User: The target is the bacterial HicB family antitoxin of a type II toxin-antitoxin system.

Target sequence: MKYKGYEAIIEYDEEDRLFFGRVINIKDIIVFDGLSVDELEQSFQDVIDEYLADCQALNKTPEKPLSKSSSSINAG

Starting minibinder: GNPKELLEKIKNGEDISGVSDEEIIEVFLENFPDESPKVVKKVTEKLLEQLAKRKGERKEKVRLKQIRRMLENPEEFRELIKLNQ

Structure prediction before any mutation:
Amino acid sequence: MKYKGYEAIIEYDEEDRLFFGRVINIKDIIVFDGLSVDELEQSFQDVIDEYLADCQALNKTPEKPLSKSSSSINAG
Amino acid sequence: GNPKELLEKIKNGEDISGVSDEEIIEVFLENFPDESPKVVKKVTEKLLEQLAKRKGERKEKVRLKQIRRMLENPEEFRELIKLNQ
Repeated sequence: MKYKGYEAIIEYDEEDRLFFGRVINIKDIIVFDGLSVDELEQSFQDVIDEYLADCQALNKTPEKPLSKSSSSINAG
Repeated sequence: GNPKELLEKIKNGEDISGVSDEEIIEVFLENFPDESPKVVKKVTEKLLEQLAKRKGERKEKVRLKQIRRMLENPEEFRELIKLNQ
């Protein structure tokens, strides 16, 4: 699942019939959930947008979703 | 409280809404004794902060399930430890 260059992994909890997601390849922790695929996708987009807004409010550079540590490159 | 008792509550899906962040951090410290305590605490605090920002009717259920997920899938938590060294 991808949004604005961020990628997430998904698990399904059978007990509560609930999808769980976590954004990967960044050191910050971003998690989300949904009762359906559509709700899960909306939740993913919402938490990414919140993360970016929080970074801006704190004058913090958002992490780039690159594999492992700081091979900083200008992505086009 | 006793971190081993709290771990059992989490595994059993029991309500932990009255449990402090510090008590949950102690559970993670107990379950990752081979990792740096400073980094375990930092990663756990990041998780709990993210869960505290979530809203909605199922917030406490989600909080419990996400904590349980990390304890039952230790490789995911260790990946976060590596990224936060």

All structures and binding changes here are computed predictions, not observations.

The first variant has Val43Thr, Lys46Met and Asn84Gln. Binder Val43 grazes target Ile29, Lys46 rests on it and pairs with target Asp28, and Asn84 holds target Lys27. Is binding tighter or looser?

Advisor: Neither; predicted binding is about the same, so the start remains the reference. Met46 keeps target Ile29 and Gln84 still hydrogen-bonds to the target's Lys27 backbone. The lost salt bridge seems dispensable.

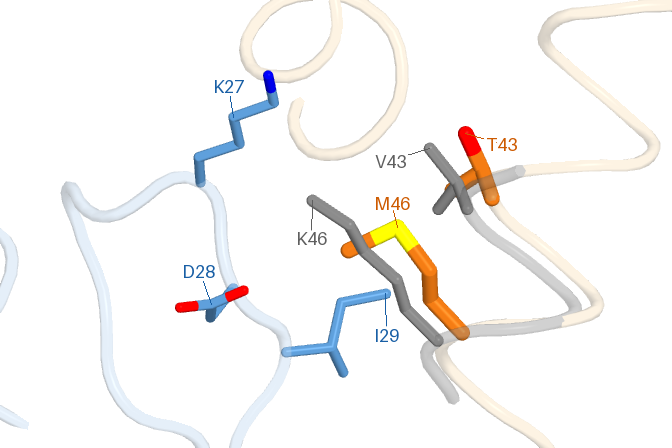
Lys46Met and Val43Thr, with old side chains gray and new ones orange, beside target Lys27, Asp28 and Ile29 in blue. Dashes in these pictures mark polar contacts in a single prediction; the discussion ignores those that don't recur across predictions.

User: Binder Leu51 grazes target Val31, Arg58 touches target Leu18, Leu35, Asp33 and Glu39, and Val62 meets target Asp33. True or false: Leu51Ala, Arg58Ala and Val62Phe strengthen binding.

Advisor: False; predicted binding gets far weaker. Phe62 spreads over target Phe20 and Val31 to Asp33, but neither alanine holds a contact. Losing Arg58's packing and salt bridges may outweigh the added ring.

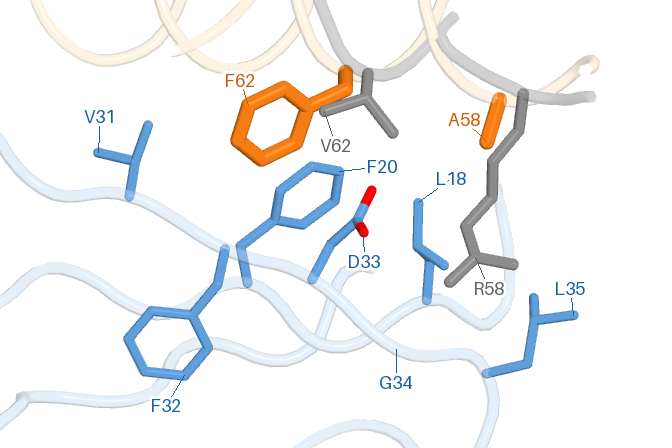
Val62Phe and Arg58Ala with target Leu18, Phe20, Asp33 and Leu35.

User: Do Leu29Lys, Lys42Glu and Gln66His improve or spoil binding? Of these binder positions, only Gln66 has steady contacts, with target Phe20 and Val31.

Advisor: They seem to do neither in the prediction. His66 lies against the same two residues, which suggests it substitutes well for glutamine.

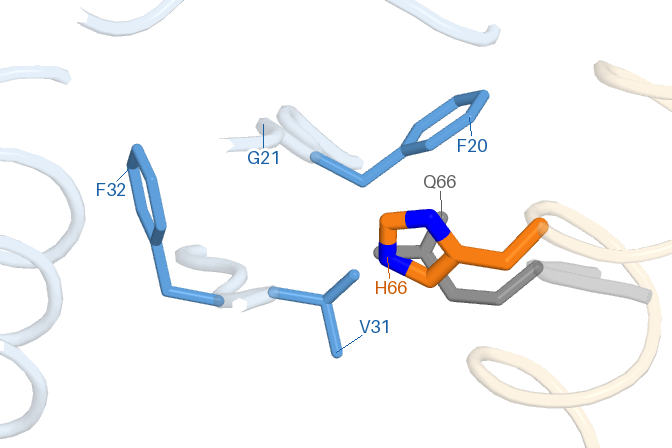
Gln66His with target Phe20 and Val31.

User: Binder Lys53 grazes target Asp54, Arg58 covers the target's Leu35 patch, and Arg68 pairs with target Glu15. After Lys53Arg, Arg58Phe and Arg68Tyr, does binding go down?

Advisor: Yes, predicted binding goes down. Arg53 pairs with target Glu50 and Asp54, but Phe58 keeps only target Leu35, and target Glu15 loses both binder partners, Arg68 and Lys65. The new salt bridges apparently cannot compensate.

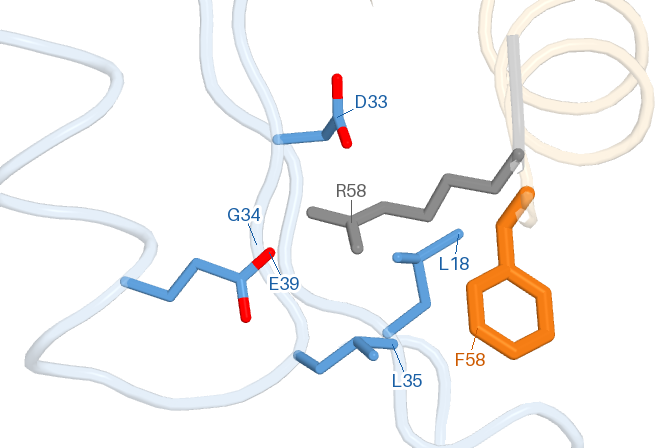
Arg58Phe with target Leu18, Asp33, Leu35 and Glu39.

User: Binder Leu47 sits on target Ile29, Leu51 grazes target Val31, and Glu76 pairs with target Arg22. Do Leu47Gln, Leu51Phe and Glu76Phe make association less stable?

Advisor: Yes, the modelled association is less stable. Phe51 settles on target Val31, while binder Gln66 loses it. The broken salt bridge and a polar glutamine against the hydrophobic target Ile29 may both contribute.

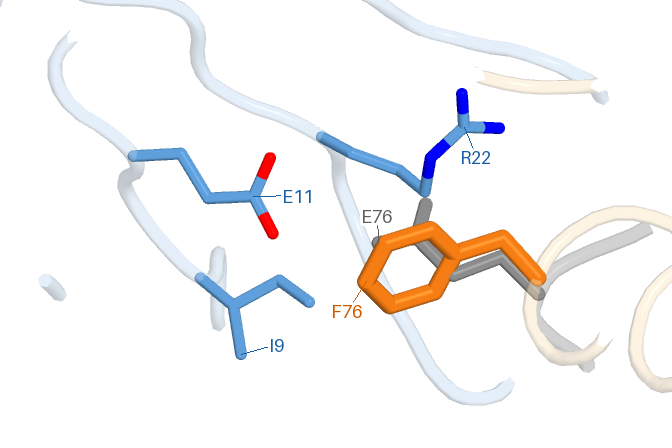
Glu76Phe with target Ile9, Glu11 and Arg22.

User: Do Leu51Arg, Lys61Glu and Leu80Phe weaken binding? Binder Leu51 brushes target Val31, Lys61 pairs with target Asp16, and Leu80 rests on target Ile29.

Advisor: Yes, they are predicted to. The binder shifts, with Arg51 making backbone hydrogen bonds to target Ile29 and Val31, and Phe80 reaching target Arg22. Binder Arg58 loses much of its grip, and Glu61 leaves target Asp16, plausibly through charge repulsion.

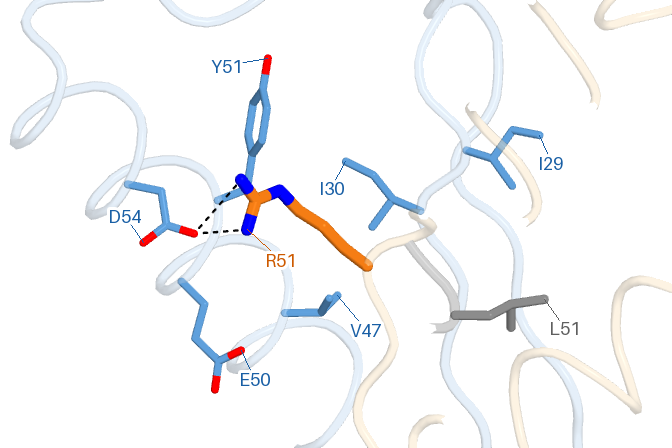
Leu51Arg with target Ile29, Ile30, Tyr51 and Asp54, the old binder overlaid on the new pose.

User: Binder Val43, Val62 and Leu83 lie by target Ile29, Asp33 and Lys27, respectively. Is binding tighter or looser with Val43Glu, Val62Arg and Leu83Tyr?

Advisor: Far looser, by prediction. Arg62 pairs with target Asp33 and Tyr83 bonds to the target backbone at Asn25 and Ile26, but binder Arg54 and Lys65 each lose a salt bridge. Bulkier residues may disturb their neighbours, though the contacts do not clearly explain so large a drop.

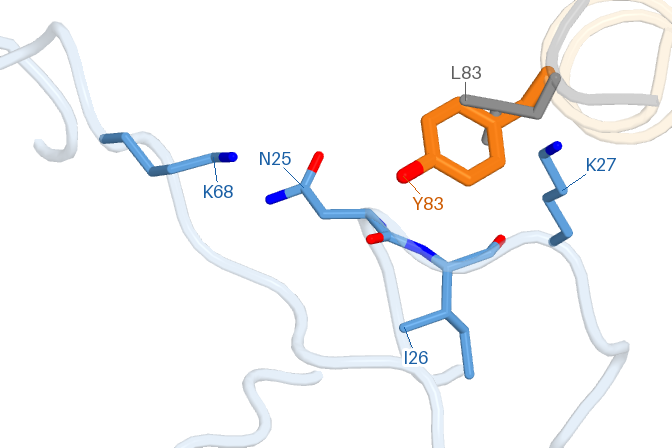
Leu83Tyr with target Asn25, Ile26 and Lys27.

User: Binder Leu51 grazes target Val31, Glu57 has no steady partner, and Arg58 touches target Leu18, Leu35, Asp33 and Glu39. True or false: Leu51Ile, Glu57Lys and Arg58Tyr strengthen binding.

Advisor: True, predicted binding improves, and this variant becomes the reference. Tyr58 keeps target Leu35 without the salt bridges, binder Arg54 gains target Val31 and Phe32, and binder Val62 gains target Leu18. Closer packing may help, as may Lys57's positive charge near an acidic target.

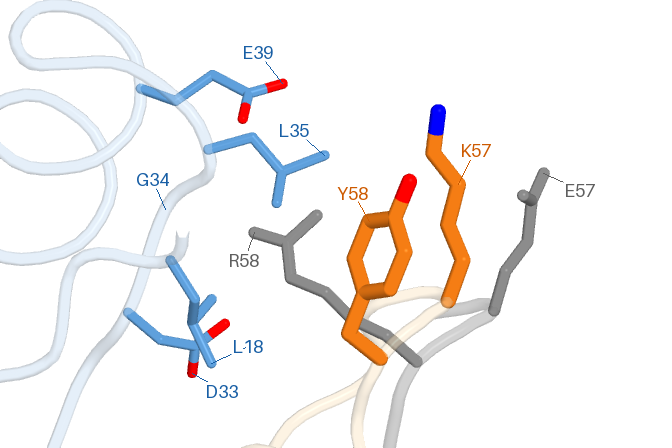
Arg58Tyr and Glu57Lys with target Leu18, Asp33, Leu35 and Glu39.

User: Binder Lys46 now grazes target Asp28 and Ile29, Arg54 touches target Val31 to Asp33 and Ser43, and Lys65 holds target Asp13, Asp16 and Phe20. Do Lys46Val, Arg54Phe and Lys65Ile improve or spoil binding?

Advisor: They are predicted to spoil it badly. No reliable arrangement of the complex emerges, so new contacts are unknown. Removing three positive charges facing an acidic surface is a plausible cause.

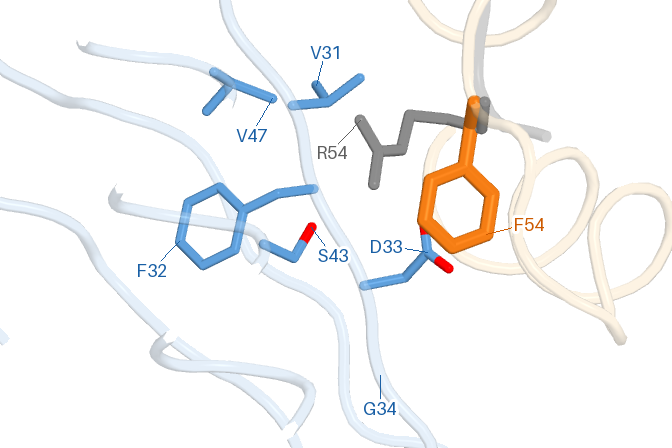
Arg54Phe, overlaid on the earlier pose, with target Val31, Phe32, Asp33 and Ser43.

User: After Leu47Gln, Arg54Lys and Arg69Val, does binding go down? Binder Leu47 covers target Ile29, Arg54 pairs with target Asp33, and Arg69 holds target Glu11 and Phe20.

Advisor: Yes, computed binding falls sharply, and the binder cannot be placed with confidence. Lysine preserves the charge at 54, but valine cannot form Arg69's salt bridge and glutamine is less hydrophobic than leucine. Either could matter.

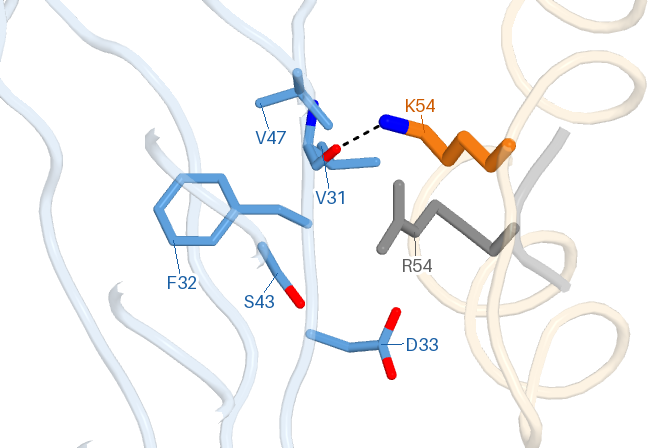
Arg54Lys with target Val31, Phe32, Asp33 and Ser43.

User: Binder Lys61 and Lys65 pair with target Asp16, the latter also with target Asp13, and Leu83 leans on target Lys27. Do Lys61Gln, Lys65Ser and Leu83Gln make association less stable?

Advisor: Yes, far less stable in the model. Gln61 and Ser65 hydrogen-bond to target Asp16, and Gln83 keeps target Lys27. Neutral hydrogen bonds seem a poor replacement for positive charge at this acidic loop, although binder Leu47 and Arg54 also lose packing.

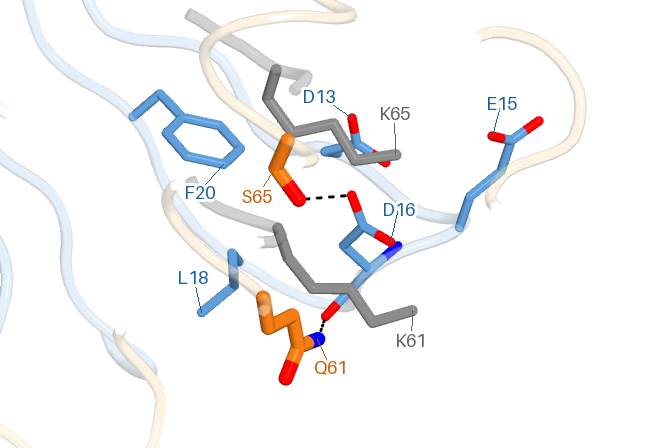
Lys65Ser and Lys61Gln with target Asp13, Glu15, Asp16 and Phe20.

User: Do Gly1Ser, Lys38Glu and Gln66His weaken binding? Only binder Gln66 has steady contacts: target Phe20, Val31 and the Gly21 backbone.

Advisor: No, they strengthen predicted binding, and this variant becomes the reference. His66 keeps the packing without the backbone hydrogen bond, while Ser1 and Glu38 find no partner. The contacts do not explain the gain, and Gln66His also appears in an earlier neutral variant.

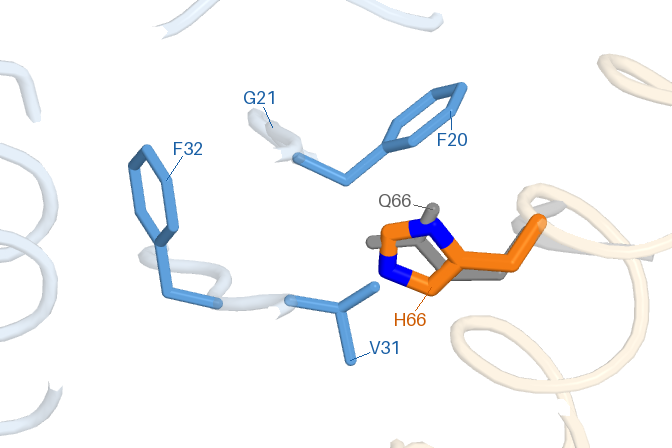
Gln66His with target Phe20, Gly21 and Val31.

User: Binder Arg54 pairs with target Asp33, Lys65 with target Asp13 and Asp16, and Arg69 with target Glu11. Is binding tighter or looser with Arg54Met, Lys65Ser and Arg69Met?

Advisor: It is predicted to be far looser. Met54 touches target Val31, and Ser65 and Met69 touch target Phe20, but all those salt bridges vanish. Packing alone probably cannot satisfy this acidic face.

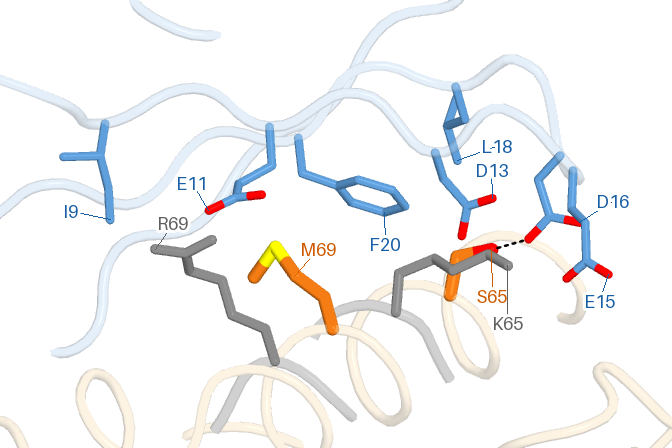
Lys65Ser and Arg69Met with target Glu11, Asp13, Asp16 and Phe20.

User: Binder Val43 grazes target Ile29, Leu47 rests on it, and Glu76 pairs with target Arg22. True or false: Val43Arg, Leu47Lys and Glu76Thr strengthen binding.

Advisor: False; predicted binding gets far weaker, with no trustworthy placement of the binder. Charges beside the hydrophobic target Ile29 may be costly, and threonine cannot supply the salt bridge.

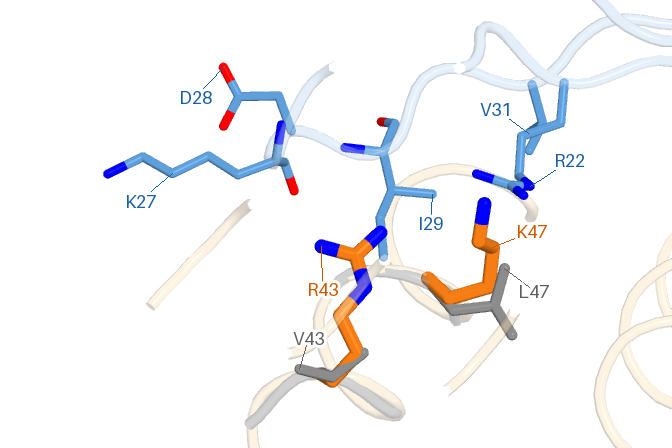
Leu47Lys and Val43Arg, overlaid on the earlier pose, with target Arg22, Asp28 and Ile29.

User: Do Lys65Trp, His66Phe and Leu80Gln improve or spoil binding? Binder Lys65 holds target Asp13, Asp16 and Phe20, His66 covers target Phe20 and Val31, and Leu80 meets target Ile29.

Advisor: They spoil predicted binding severely. The binder shifts, both new rings reach target Arg22, and Gln80 bonds to the target's Ile26 backbone. Trp65 leaves the aspartates, so lost charge and added bulk are likely causes.

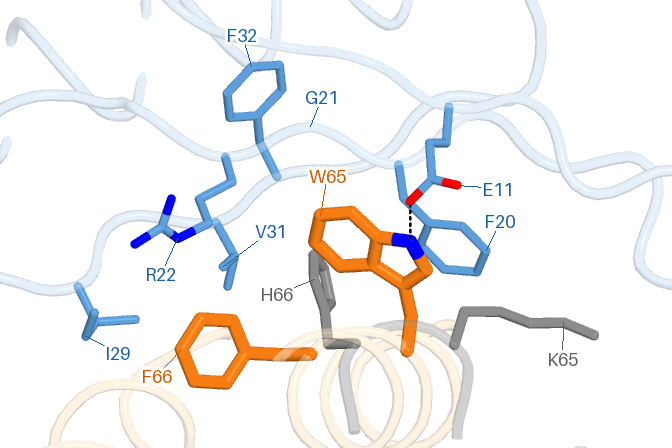
Lys65Trp and His66Phe with target Glu11, Phe20, Arg22 and Val31.

User: Binder Glu45 and Ala52 have no steady contacts, while Arg54 touches target Val31 to Asp33 and Ser43. After Glu45Gln, Ala52Pro and Arg54Asp, does binding go down?

Advisor: No, predicted binding goes up, making this the reference. None of the new residues holds the target, but binder Tyr58 now lies against target Leu18 and Asp33 and hydrogen-bonds to the latter. Proline may stiffen the binder's loop, and arginine's departure may free that aspartate for the tyrosine; neither effect is isolated.

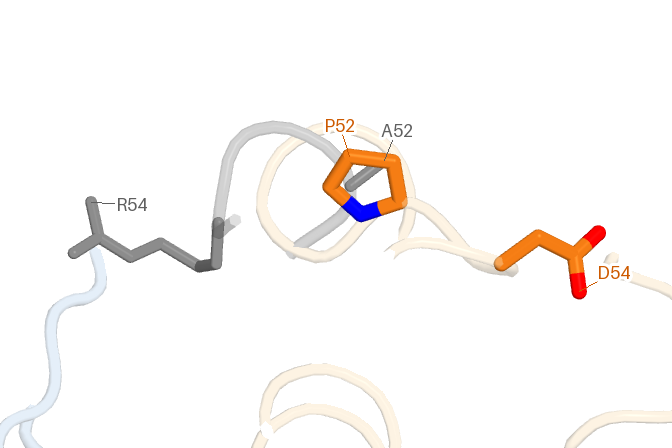
Arg54Asp and Ala52Pro, the old binder overlaid on the new pose, with no target residue near enough to draw.

User: Binder Asp54 has no steady partner, Lys61 pairs with target Asp16, and Leu83 rests on target Ile26 and Lys27. Do Asp54Arg, Lys61Ile and Leu83Ala make association less stable?

Advisor: Yes, the modelled association is far less stable. Arg54 pairs with target Asp33 and Glu39, while binder Tyr58 and Lys59 lose that aspartate, suggesting competition. Ile61 also gives up a salt bridge and Ala83 loses target Ile26, so the cost may be shared.

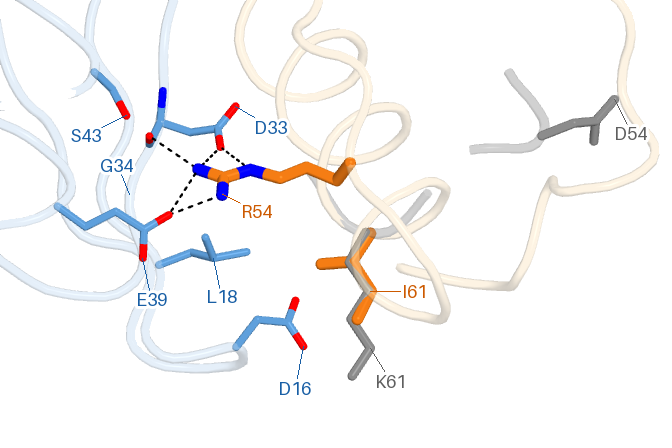
Asp54Arg and Lys61Ile with target Asp16, Asp33 and Glu39, the old binder overlaid on the new pose.

User: Which design is best overall?

Advisor: The one carrying Gly1Ser, Lys38Glu, Glu45Gln, Leu51Ile, Ala52Pro, Arg54Asp, Glu57Lys, Arg58Tyr and Gln66His. It is predicted to bind far better than the start, with a confidently modelled interface.

Final sequence: SNPKELLEKIKNGEDISGVSDEEIIEVFLENFPDESPEVVKKVTQKLLEQIPKDKGKYKEKVRLKHIRRMLENPEEFRELIKLNQ

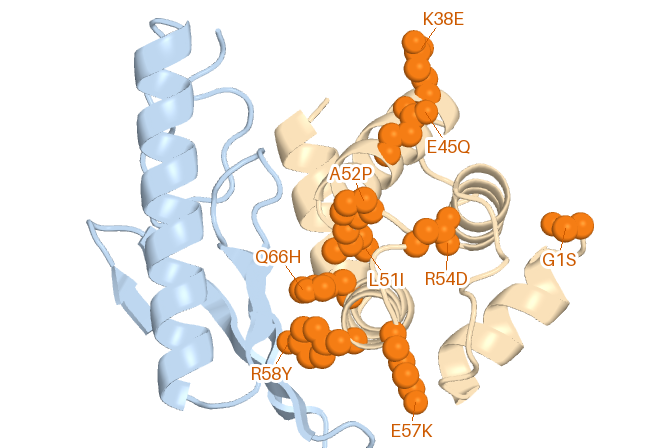
The whole final complex, target pale blue and binder pale orange, with side chains that differ from the start as orange spheres.

User: What does this target want from a binder?

Advisor: The changes come in groups, so individual roles are inferred. The predictions favor a positively charged helix, with binder Lys61, Lys65, Arg68 and Arg69 facing the target's Glu11, Asp13, Glu15 and Asp16 cluster. Binder Glu76 supplies the opposite charge for target Arg22.

They also favor binder Tyr58 and Val62 over the target's Leu18 and Asp33, with binder Lys59 pairing with that aspartate, and histidine or glutamine at 66 against target Phe20 and Val31. Leucines suit binder positions 47 and 80 around target Ile29, and 83 beside target Ile26 and Lys27. Binder position 54 needs no contact in the Pro52 loop.

The predictions disfavor stripping the positive charges that face the acidic cluster, making those leucines polar, or adding bulk at 62 and 66, even when new contacts appear.